# Side-chain preferences at an antibody interface with TfoX

On the bacterial competence protein TfoX, the antibody Fv examined here covers a largely helical surface near the C-terminal end of the sequence. Exposed leucines form the middle of this patch, with charged and polar side chains around them. All structures and binding outcomes described below are computed predictions, and none comes from an assay.

Target sequence: MSKPLQNDLPGLGPKSLAMLAAAGIHDRAALQRLGAVAAYLQIKRAGQPPSLNLLWALEGALTGQHWQTVAREERTRLLLTLDAAQHPPSP

Starting design: VH: QVELVQSGAEVKKPGESLKISCKGSGYSFDYSFMGWVRQAPGKGLEWMGIIFAVDSETRYSPSFQGQVTISADKSISTAYLQWSSLKASDTAMYYCARAVYLGKNFAYAYWGQGTLVTVSS VL: DIALTQPASVSGSPGQSITISCTGTSSDIGAKILISWYQQHPGKAPKLMIYENSNRPSGVSNRFSGSKSGNTASLTISGLQAEDEADYYCSSASHTKFSTVFGGGTKLTVL

Structure prediction before any mutation:
């Protein structure tokens, strides 16, 4: 059941895939349509807040980067995007 | 409603320490970015630095690196600006400002009311 | 490192349009640099008026417009009003360097 999703999303272990499934994200196409930030927030709203390591792993699964590379090189962009998605700017 | 409330005005002597605060409300402070901006009397705005609240990753303007400490306590949604030894030239208005991502880059959409720090003998 | 240069002051009469310039060092205001503009009335915190060269935040009058051409960004205020009298700052932020720079500021006087 989750085996095809796991094969489609390198770098995501069984715990991460279970979090995705619990949030209604059942395949790579769904994850890719949402993007890593929206998926992270959807997982957060469906349960307990996941660590930022999950955010790096979600992005890495979509881009082919290792999560540690994402955490080092894409951190600021992803965190700014995450902040904006939680509270859109309204001066 | 997003609000940034800063600690009150300070009158200090050279050599004294000081820590001023900026409390954020109406948004998720933990994943937010807080900048600090100085404005000396009659002068322009000077960017001092920025902090990401979750892990306290911090960047300083070269002009302020080693001169101040920027920190945050996310358990009380508060950012801080701190001096270990004040100088008269530290007399200024200090603003906190929340950086927000607006599509392609960030800008400071929300500002605290300012904290006036006066350092005199 | 980027430095942003603004005129020290500009003036205009009610109803006129005025433009405030913001010039980077030679190659600094290229296609990649995004400029914001802030308004500051005396004794008040700055207010974001323009972001990403030309976008207005919600609640900012359409009398305020921004543009960028070559190495110069511009803030234009049409239909000048007395309450527009303030200091104006351009700013550049870099999310890759996690940094910000402000221009020196321009005092707008409404005559």
């Amino acid at each position: 059941m989750s085996k095809p999703l796991q094969n489609d999303l390198p770098g995501l272990g069984p715990k991460s895939l279970a979090m995705l499934a619990a949030a209604g994200i059942h395949d790579r196409a769904a994850l890719q349509r949402l993007g890593a930030v929206a998926a992270y927030l959807q997982i957060k709203r469906a349960g307990q807040p996941p660590s930022l390591n999950l955010l790096w792993a979600l992005e890495g699964a979509l881009t082919g980067q290792h999560w540690q590379t994402v955490a080092r090189e894409e951190r600021t962009r992803l965190l700014l995007t995450l902040d904006a998605a939680q509270h859109p700017p309204s001066p | 409603q997003v609000e940034l409330v800063q600690s009150g005005a300070e009158v200090k002597k050279p050599g004294e320490s000081l820590k001023i605060s900026c409390k954020g409300s109406g948004y998720s402070f933990d994943y937010s970015f807080m900048g600090w901006v100085r404005q000396a009397p009659g002068k322009g705005l000077e960017w001092m630095g920025i902090i990401f609240a979750v892990d306290s990753e911090t960047r300083y303007s070269p002009s302020f690196q080693g001169q101040v400490t920027i920190s945050a306590d996310k358990s009380i949604s508060t950012a801080y600006l701190q001096w270990s030894s004040l100088k008269a030239s530290d007399t200024a208005m200090y603003y906190c400002a929340r950086a927000v991502y607006l599509g392609k880059n960030f800008a400071y959409a929300y500002w605290g009311q300012g904290t006036l720090v006066t350092v005199s003998s | 490192d980027i430095a942003l240069t603004q005129p020290a002051s500009v003036s205009g009469s009610p109803g006129q349009s005025i433009t405030i310039s913001c010039t980077g060092t030679s190659s600094d205001i290229g296609a990649k640099i995004l400029i914001s503009w802030y308004q500051q009335h005396p004794g008040k915190a700055p207010k974001l008026m323009i972001y990403e060269n030309s976008n207005r935040p919600s609640g900012v009058s359409n009398r305020f417009s921004g543009s960028k051409s070559g190495n110069t960004a511009s803030l234009t205020i049409s239909g000048l009003q007395a309450e527009d009298e303030a200091d104006y700052y351009c700013s550049s932020a870099s999310h890759t360097k996690f940094s910000t720079v402000f221009g020196g500021g321009t005092k707008l006087t409404v005559l």

Binder residues carry the prefix VH or VL, and residues without a prefix belong to the target. Numbering is sequential along each chain and follows no antibody scheme. The main target helix presents R75, T76, R77, L79, L80, L82, D83 and Q86, with H87 in the following loop. Each variant is built on and compared with the reference, the best design up to that point.

## 1. VH F33L

In the starting design, VH F33 of CDR-H1 rests against L79 and L80. The short version for its change to leucine: likely worse binding. The variant yields no reliable model of the complex, so contacts cannot explain the loss. The starting design remains the reference.

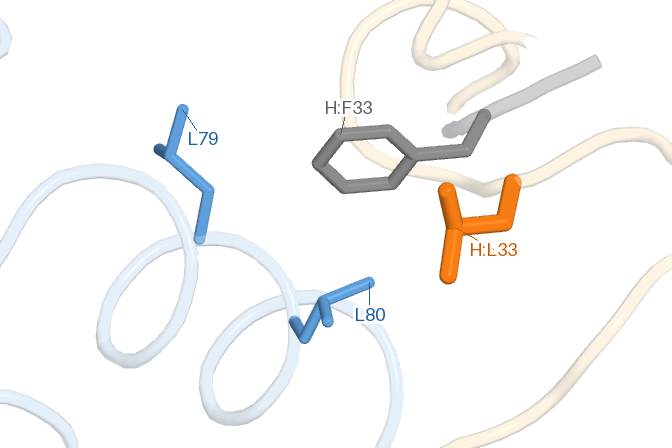
VH F33L is shown with the old side chain in gray, the new one in orange, and target residues L79 and L80 in blue. In every panel, a dashed line is a polar contact in that particular model; the text counts only contacts that most of the models share.

## 2. VL F98A

VL F98, in CDR-L3, lies against T76. When introduced here, alanine is predicted to improve binding to the target. It only grazes T76, but VH F33 now reaches that residue and VH V54 meets L52, although VH R59 also nears the similarly charged R75. Removing the ring may let the VH loops settle more favorably. This variant becomes the reference.

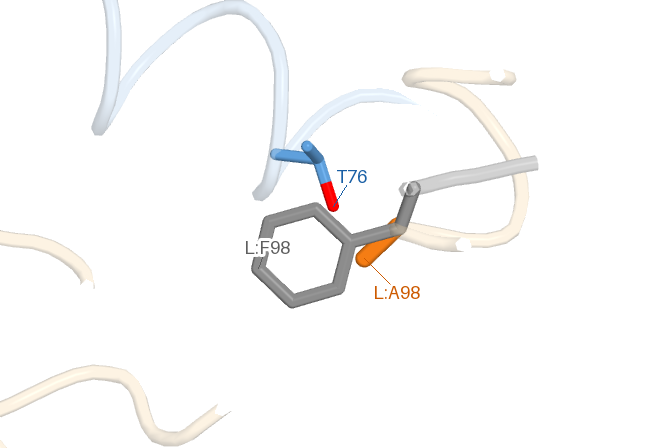
VL F98A is shown beside target residue T76.

## 3. VL S58T

VL S58, in CDR-L2, makes marginal contact with P91 at the target's terminus. With threonine in place, the target is expected to be engaged about as well as by the reference. The threonine finds no lasting partner, and VH F33 loses contact with T76. This peripheral position probably contributes little, and the change is not kept.

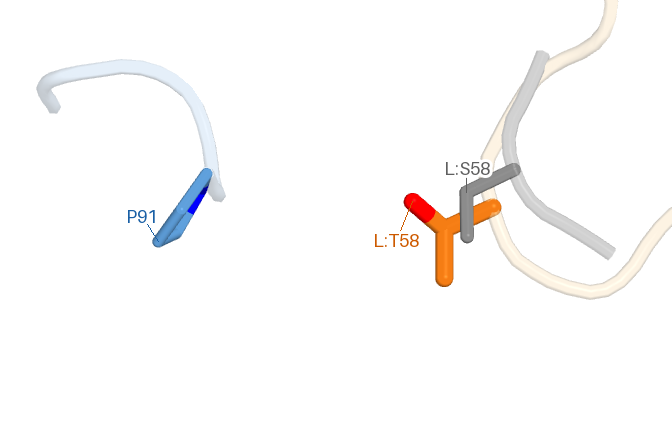
VL S58T is shown with target residue P91.

## 4. VH R98H

At the base of CDR-H3, VH R98 forms a salt bridge with D83 and a hydrogen bond with H87. Predicted affinity following the change to histidine turns out lower. Histidine hydrogen-bonds to both partners and leans on H87, but the salt bridge is gone. Elsewhere, VL P57 meets P91 and the backbone hydrogen bond between VH S28 and H87 disappears. A mostly neutral ring seems a poor substitute for a positive charge opposite D83, and the reference stands.

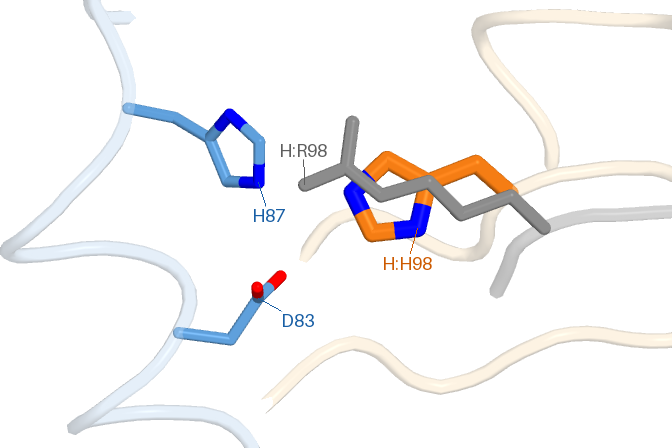
VH R98H is shown with target residues D83 and H87.

## 5. VH Y27Q and VH Y101M

VH Y27 in CDR-H1 contacts H87, while VH Y101 in CDR-H3 contacts L80. Changing them to glutamine and methionine improves modelled binding. VH Q27 adds a hydrogen bond to H87, and VH M101 spans R77 and L80. VH F106 gains T76, whereas VH F33 loses T76 and L79 and VH R98 loses its bond to H87. Flexible methionine may fit well between a leucine and an arginine's aliphatic stem, though either change could supply the gain. Both enter the reference.

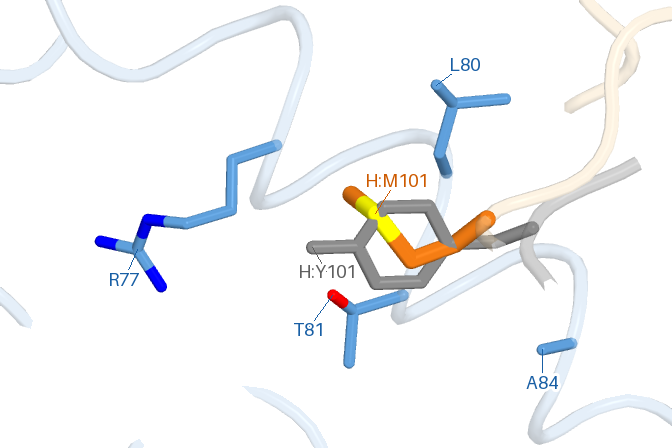
VH Y101M is shown among target residues R77, L80, T81 and A84.

## 6. VH S32H and VH R98F

VH S32 of CDR-H1 sits at the fringe of D83, the salt-bridge partner of VH R98. Status of the histidine and phenylalanine pair: predicted affinity greatly diminished versus the reference. Neither new side chain does more than brush D83. Leaving that carboxylate without its countercharge is a plausible cause, consistent with variant 4, although the added bulk of VH H32 may also contribute. Neither change is kept.

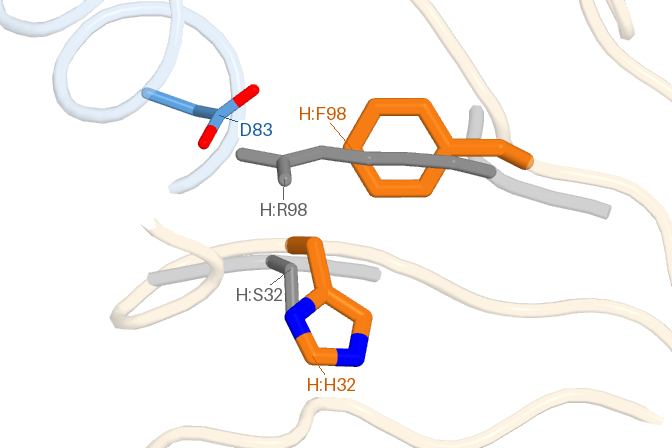
VH S32H and VH R98F are shown with target residue D83.

## 7. VH F33A and VL H95L

VH F33 now rests on L80 alone, and VL H95 in CDR-L3 has a backbone hydrogen bond with T76. The short version for alanine and leucine, respectively: likely better binding.

VL L95 keeps the backbone bond and adds packing against T76 and R77, while VH A33 scarcely reaches L80. VL A98 closes on T76, although VH Y31 loses a hydrogen bond to K44 and VH F52 loses contact with R75. A closer fit of CDR-L3 may outweigh these losses, but the two changes cannot be credited separately. Both are carried forward.

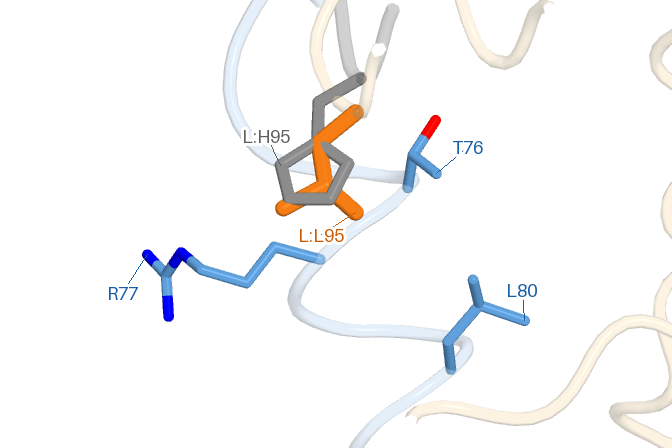
VL H95L is shown beside target residues T76, R77 and L80.

## 8. VH S28T and VH Y31T

Within CDR-H1, VH S28 shares a backbone hydrogen bond with H87, and VH Y31 lies across L82, D83 and Q86. When introduced together, the two threonines have no appreciable effect on computed binding. The backbone bond survives, and VH T31 still touches L82 and D83 while hydrogen-bonding to D83 and Q86. These polar bonds may compensate for the missing ring. The reference is unchanged.

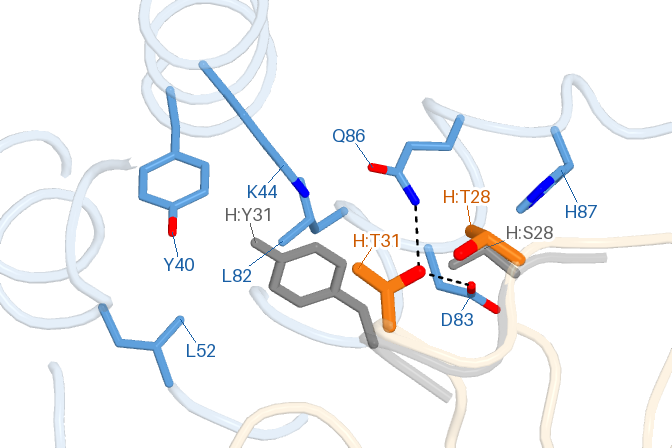
VH S28T and VH Y31T are shown with target residues including L82, D83, Q86 and H87.

## 9. VH D55Y and VH F106S

VH D55 in CDR-H2 forms a salt bridge with R75, and VH F106 in CDR-H3 covers L80. With tyrosine and serine in their places, the target is predicted to be engaged less well than by the reference. VH Y55 lies against L52 and W56, and VH S106 hardly meets L80. VH E57 takes over the pairing with R75, and VH Y31 bonds to K44. These gains apparently fail to repay the loss of the aspartate, the phenyl ring or both, and the pair is dropped.

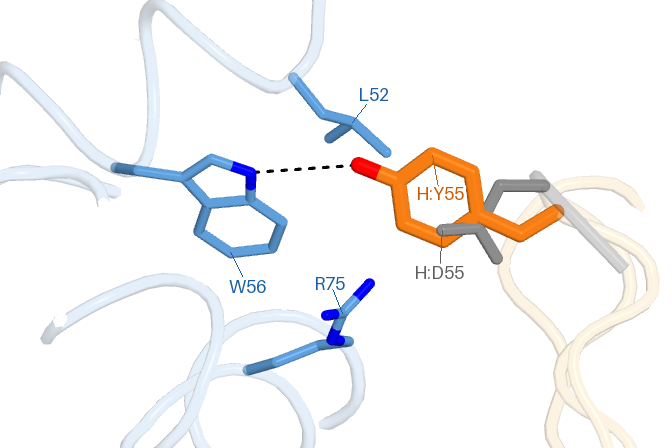
VH D55Y is shown with target residues L52, W56 and R75.

## 10. VH A33W and VH R59T

VH A33 has only glancing contact with L80, while VH R59 in CDR-H2 sits near the positive R75. Computed affinity following their change to tryptophan and threonine turns out far lower.

VH W33 contacts T76 and L80, and VH T59 has no persistent partner. VH V54 loses L79, while VH Y31 gains K44 and VL S58 gains P91. The large indole may displace neighboring residues from the helix, but removal of the arginine could also matter despite its apparent repulsion. The reference stands.

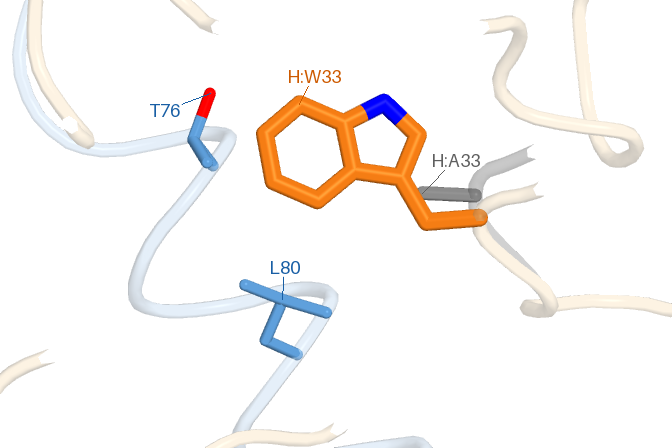
VH A33W is shown with target residues T76 and L80.

## 11. VH Q27Y and VH F52Q

In the reference, VH Q27 touches H87, and VH F52 of CDR-H2 lies over T76 and L79. Restoring tyrosine at the first site and placing glutamine at the second has essentially no effect on predicted binding. VH Y27 keeps H87, and VH Q52 keeps only L79. Among other shifts, VH R98 regains its hydrogen bond to H87 as VL L95 loses its backbone bond with T76. Gains and losses may cancel, and neither change is adopted.

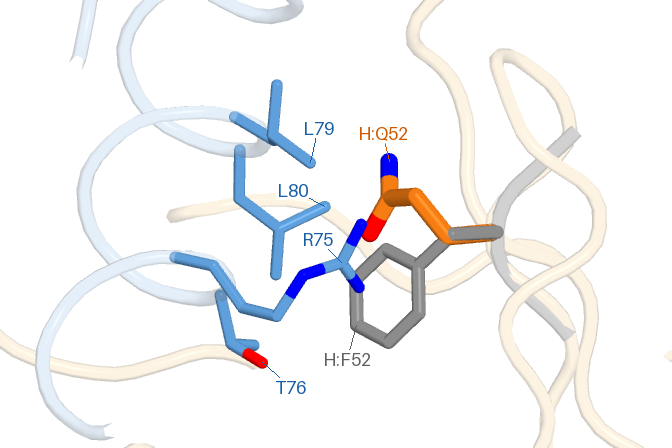
VH F52Q is shown among target residues R75, T76, L79 and L80.

## 12. VH M101W and VL L95Y

VH M101 contacts R77 and L80, while VL L95 contacts T76 and R77. Status of the tryptophan and tyrosine pair: modelled affinity retained from the reference. Both aromatics preserve their predecessors' contacts, including the backbone bond with T76. VH F52 gains R75 and VL A98 loses T76. This edge of the site seems to accommodate larger rings without rewarding them, and the reference stays the same.

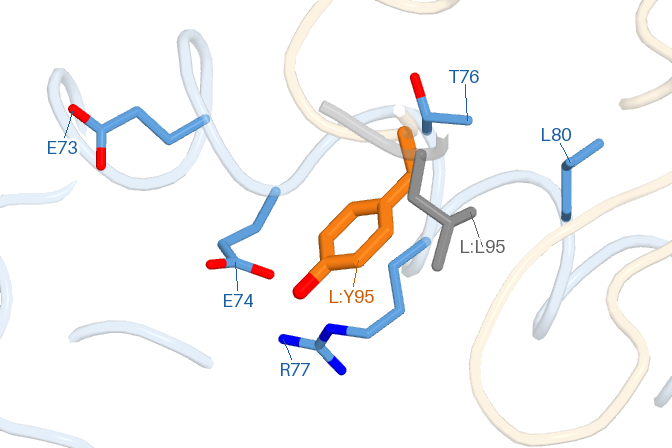
VL L95Y is shown with target residues E73, E74, T76, R77 and L80.

## 13. VH A99S and VL L95E

VH A99 in CDR-H3 just reaches L80, and VL L95 sits against T76 and R77. The short version for serine and glutamate at these sites: likely worse binding. VL E95 keeps the earlier contacts and adds a salt bridge with R77, but it also approaches the negative E74. VH S99 skims L80 and D83. Charge repulsion, or the cost of stripping water from either polar group, may outweigh the new bridge. Both changes are set aside.

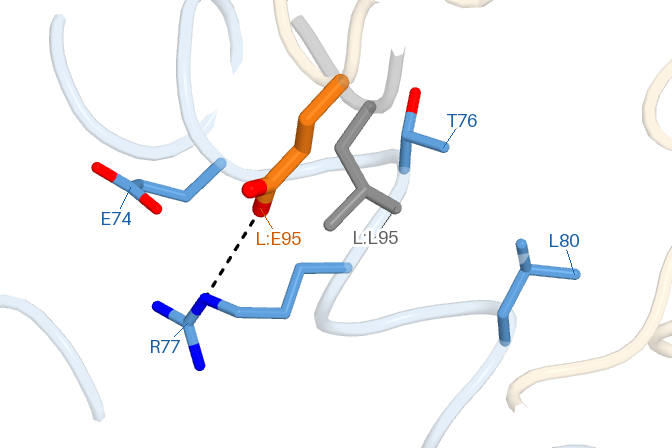
VL L95E is shown with target residues E74, T76, R77 and L80.

## 14. VH Q27N and VH D55S

VH Q27 lies against H87, and VH D55 pairs with R75. Expected affinity following the changes to asparagine and serine turns out lower. VH N27 still reaches H87, whereas VH S55 makes no stable contact and VH E57 again bridges to R75. Together with variant 9, this suggests that the glutamate cannot fully replace VH D55, although neither variant isolates that position. The reference is retained.

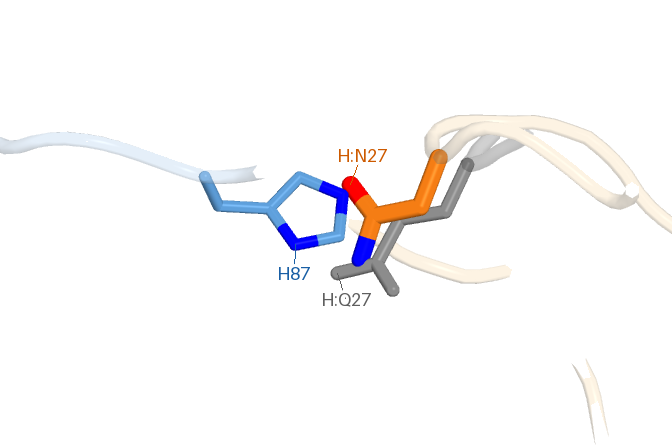
VH Q27N is shown beside target residue H87.

## 15. VH Y31W

VH Y31 contacts L82, D83 and Q86. Enlarging it to tryptophan leaves predicted binding about the same. The indole keeps L82 and D83, gives up Q86 and extends to Y40, L52 and L79, while VH D55 also meets L52. The contacts do not explain why this wider coverage brings no benefit. The reference keeps its tyrosine.

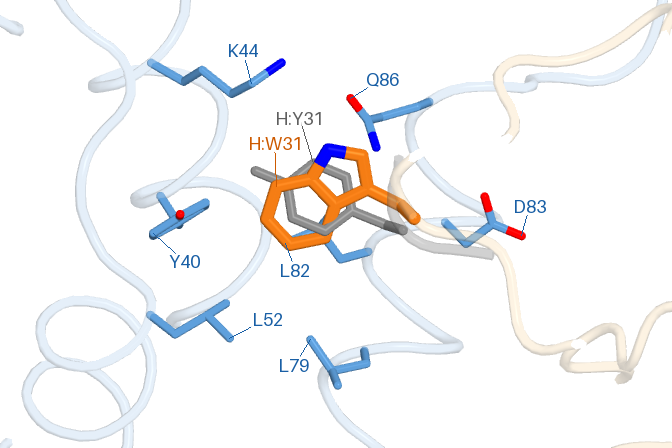
VH Y31W is shown among target residues Y40, K44, L52, L79, L82, D83 and Q86.

## 16. VH A33G

VH A33 lies just within reach of L80. When introduced here, glycine has no clear effect on computed binding. Its contact with L80 is equally faint, while VH D30 forms a salt bridge with K44, VH Y31 hydrogen-bonds to the same lysine, and VH F52 meets L80. The methyl group appears dispensable, but the change is not carried forward.

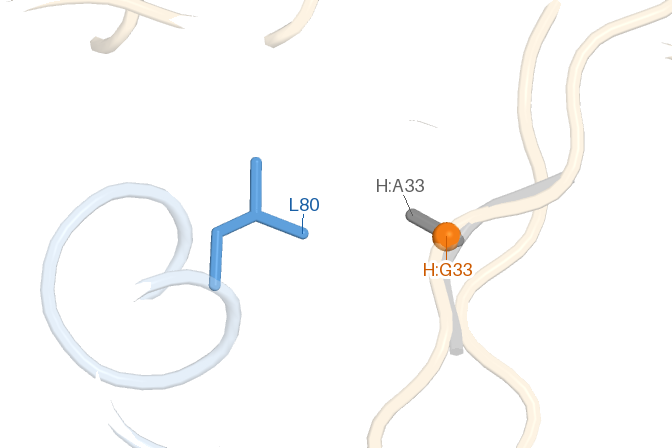
VH A33G is shown with target residue L80.

## The resulting design and what the target favors

The best design is variant 7, which carries VH Y27Q, VH F33A, VH Y101M, VL H95L and VL F98A. It is predicted to bind far better than the starting design, and its interface is modelled with confidence.

Final design: VH: QVELVQSGAEVKKPGESLKISCKGSGQSFDYSAMGWVRQAPGKGLEWMGIIFAVDSETRYSPSFQGQVTISADKSISTAYLQWSSLKASDTAMYYCARAVMLGKNFAYAYWGQGTLVTVSS VL: DIALTQPASVSGSPGQSITISCTGTSSDIGAKILISWYQQHPGKAPKLMIYENSNRPSGVSNRFSGSKSGNTASLTISGLQAEDEADYYCSSASLTKASTVFGGGTKLTVL

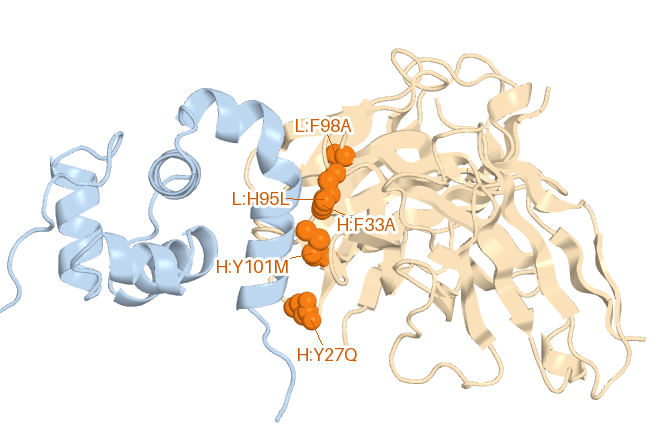
The whole complex is shown with the target in pale blue, the binder in pale orange, and side chains that differ from the start as orange spheres.

The predictions favor a nonpolar cover over the target's leucines, flanked by two salt bridges. VH F52 and VH V54 cover L79, while VH M101 and VH F106 cover L80. Arginine at VH 98, opposite D83, is the best-supported charge preference. Aspartate at VH 55, opposite R75, also appears valuable, though that evidence comes from paired changes.

Near T76 and R77, the predictions favor a small residue at VL 98 and uncharged side chains that pack well at VL 95 and VH 101, whether leucine with methionine or tyrosine with tryptophan. In the final background, alanine and glycine serve equally at VH 33, although the earlier loss with leucine shows that shrinking this residue does not always help. VH 31 is more permissive, accepting tyrosine, tryptophan or, alongside VH S28T, threonine.

The models argue against removing either salt-bridging residue. With less certainty, since each came with a second change, they also disfavor tryptophan at VH 33, serine at VH 106 and glutamate at VL 95. Extra contacts alone do not reliably raise predicted affinity, which appears to depend more on matched charges and on side chains that leave the loops room to settle against the helix.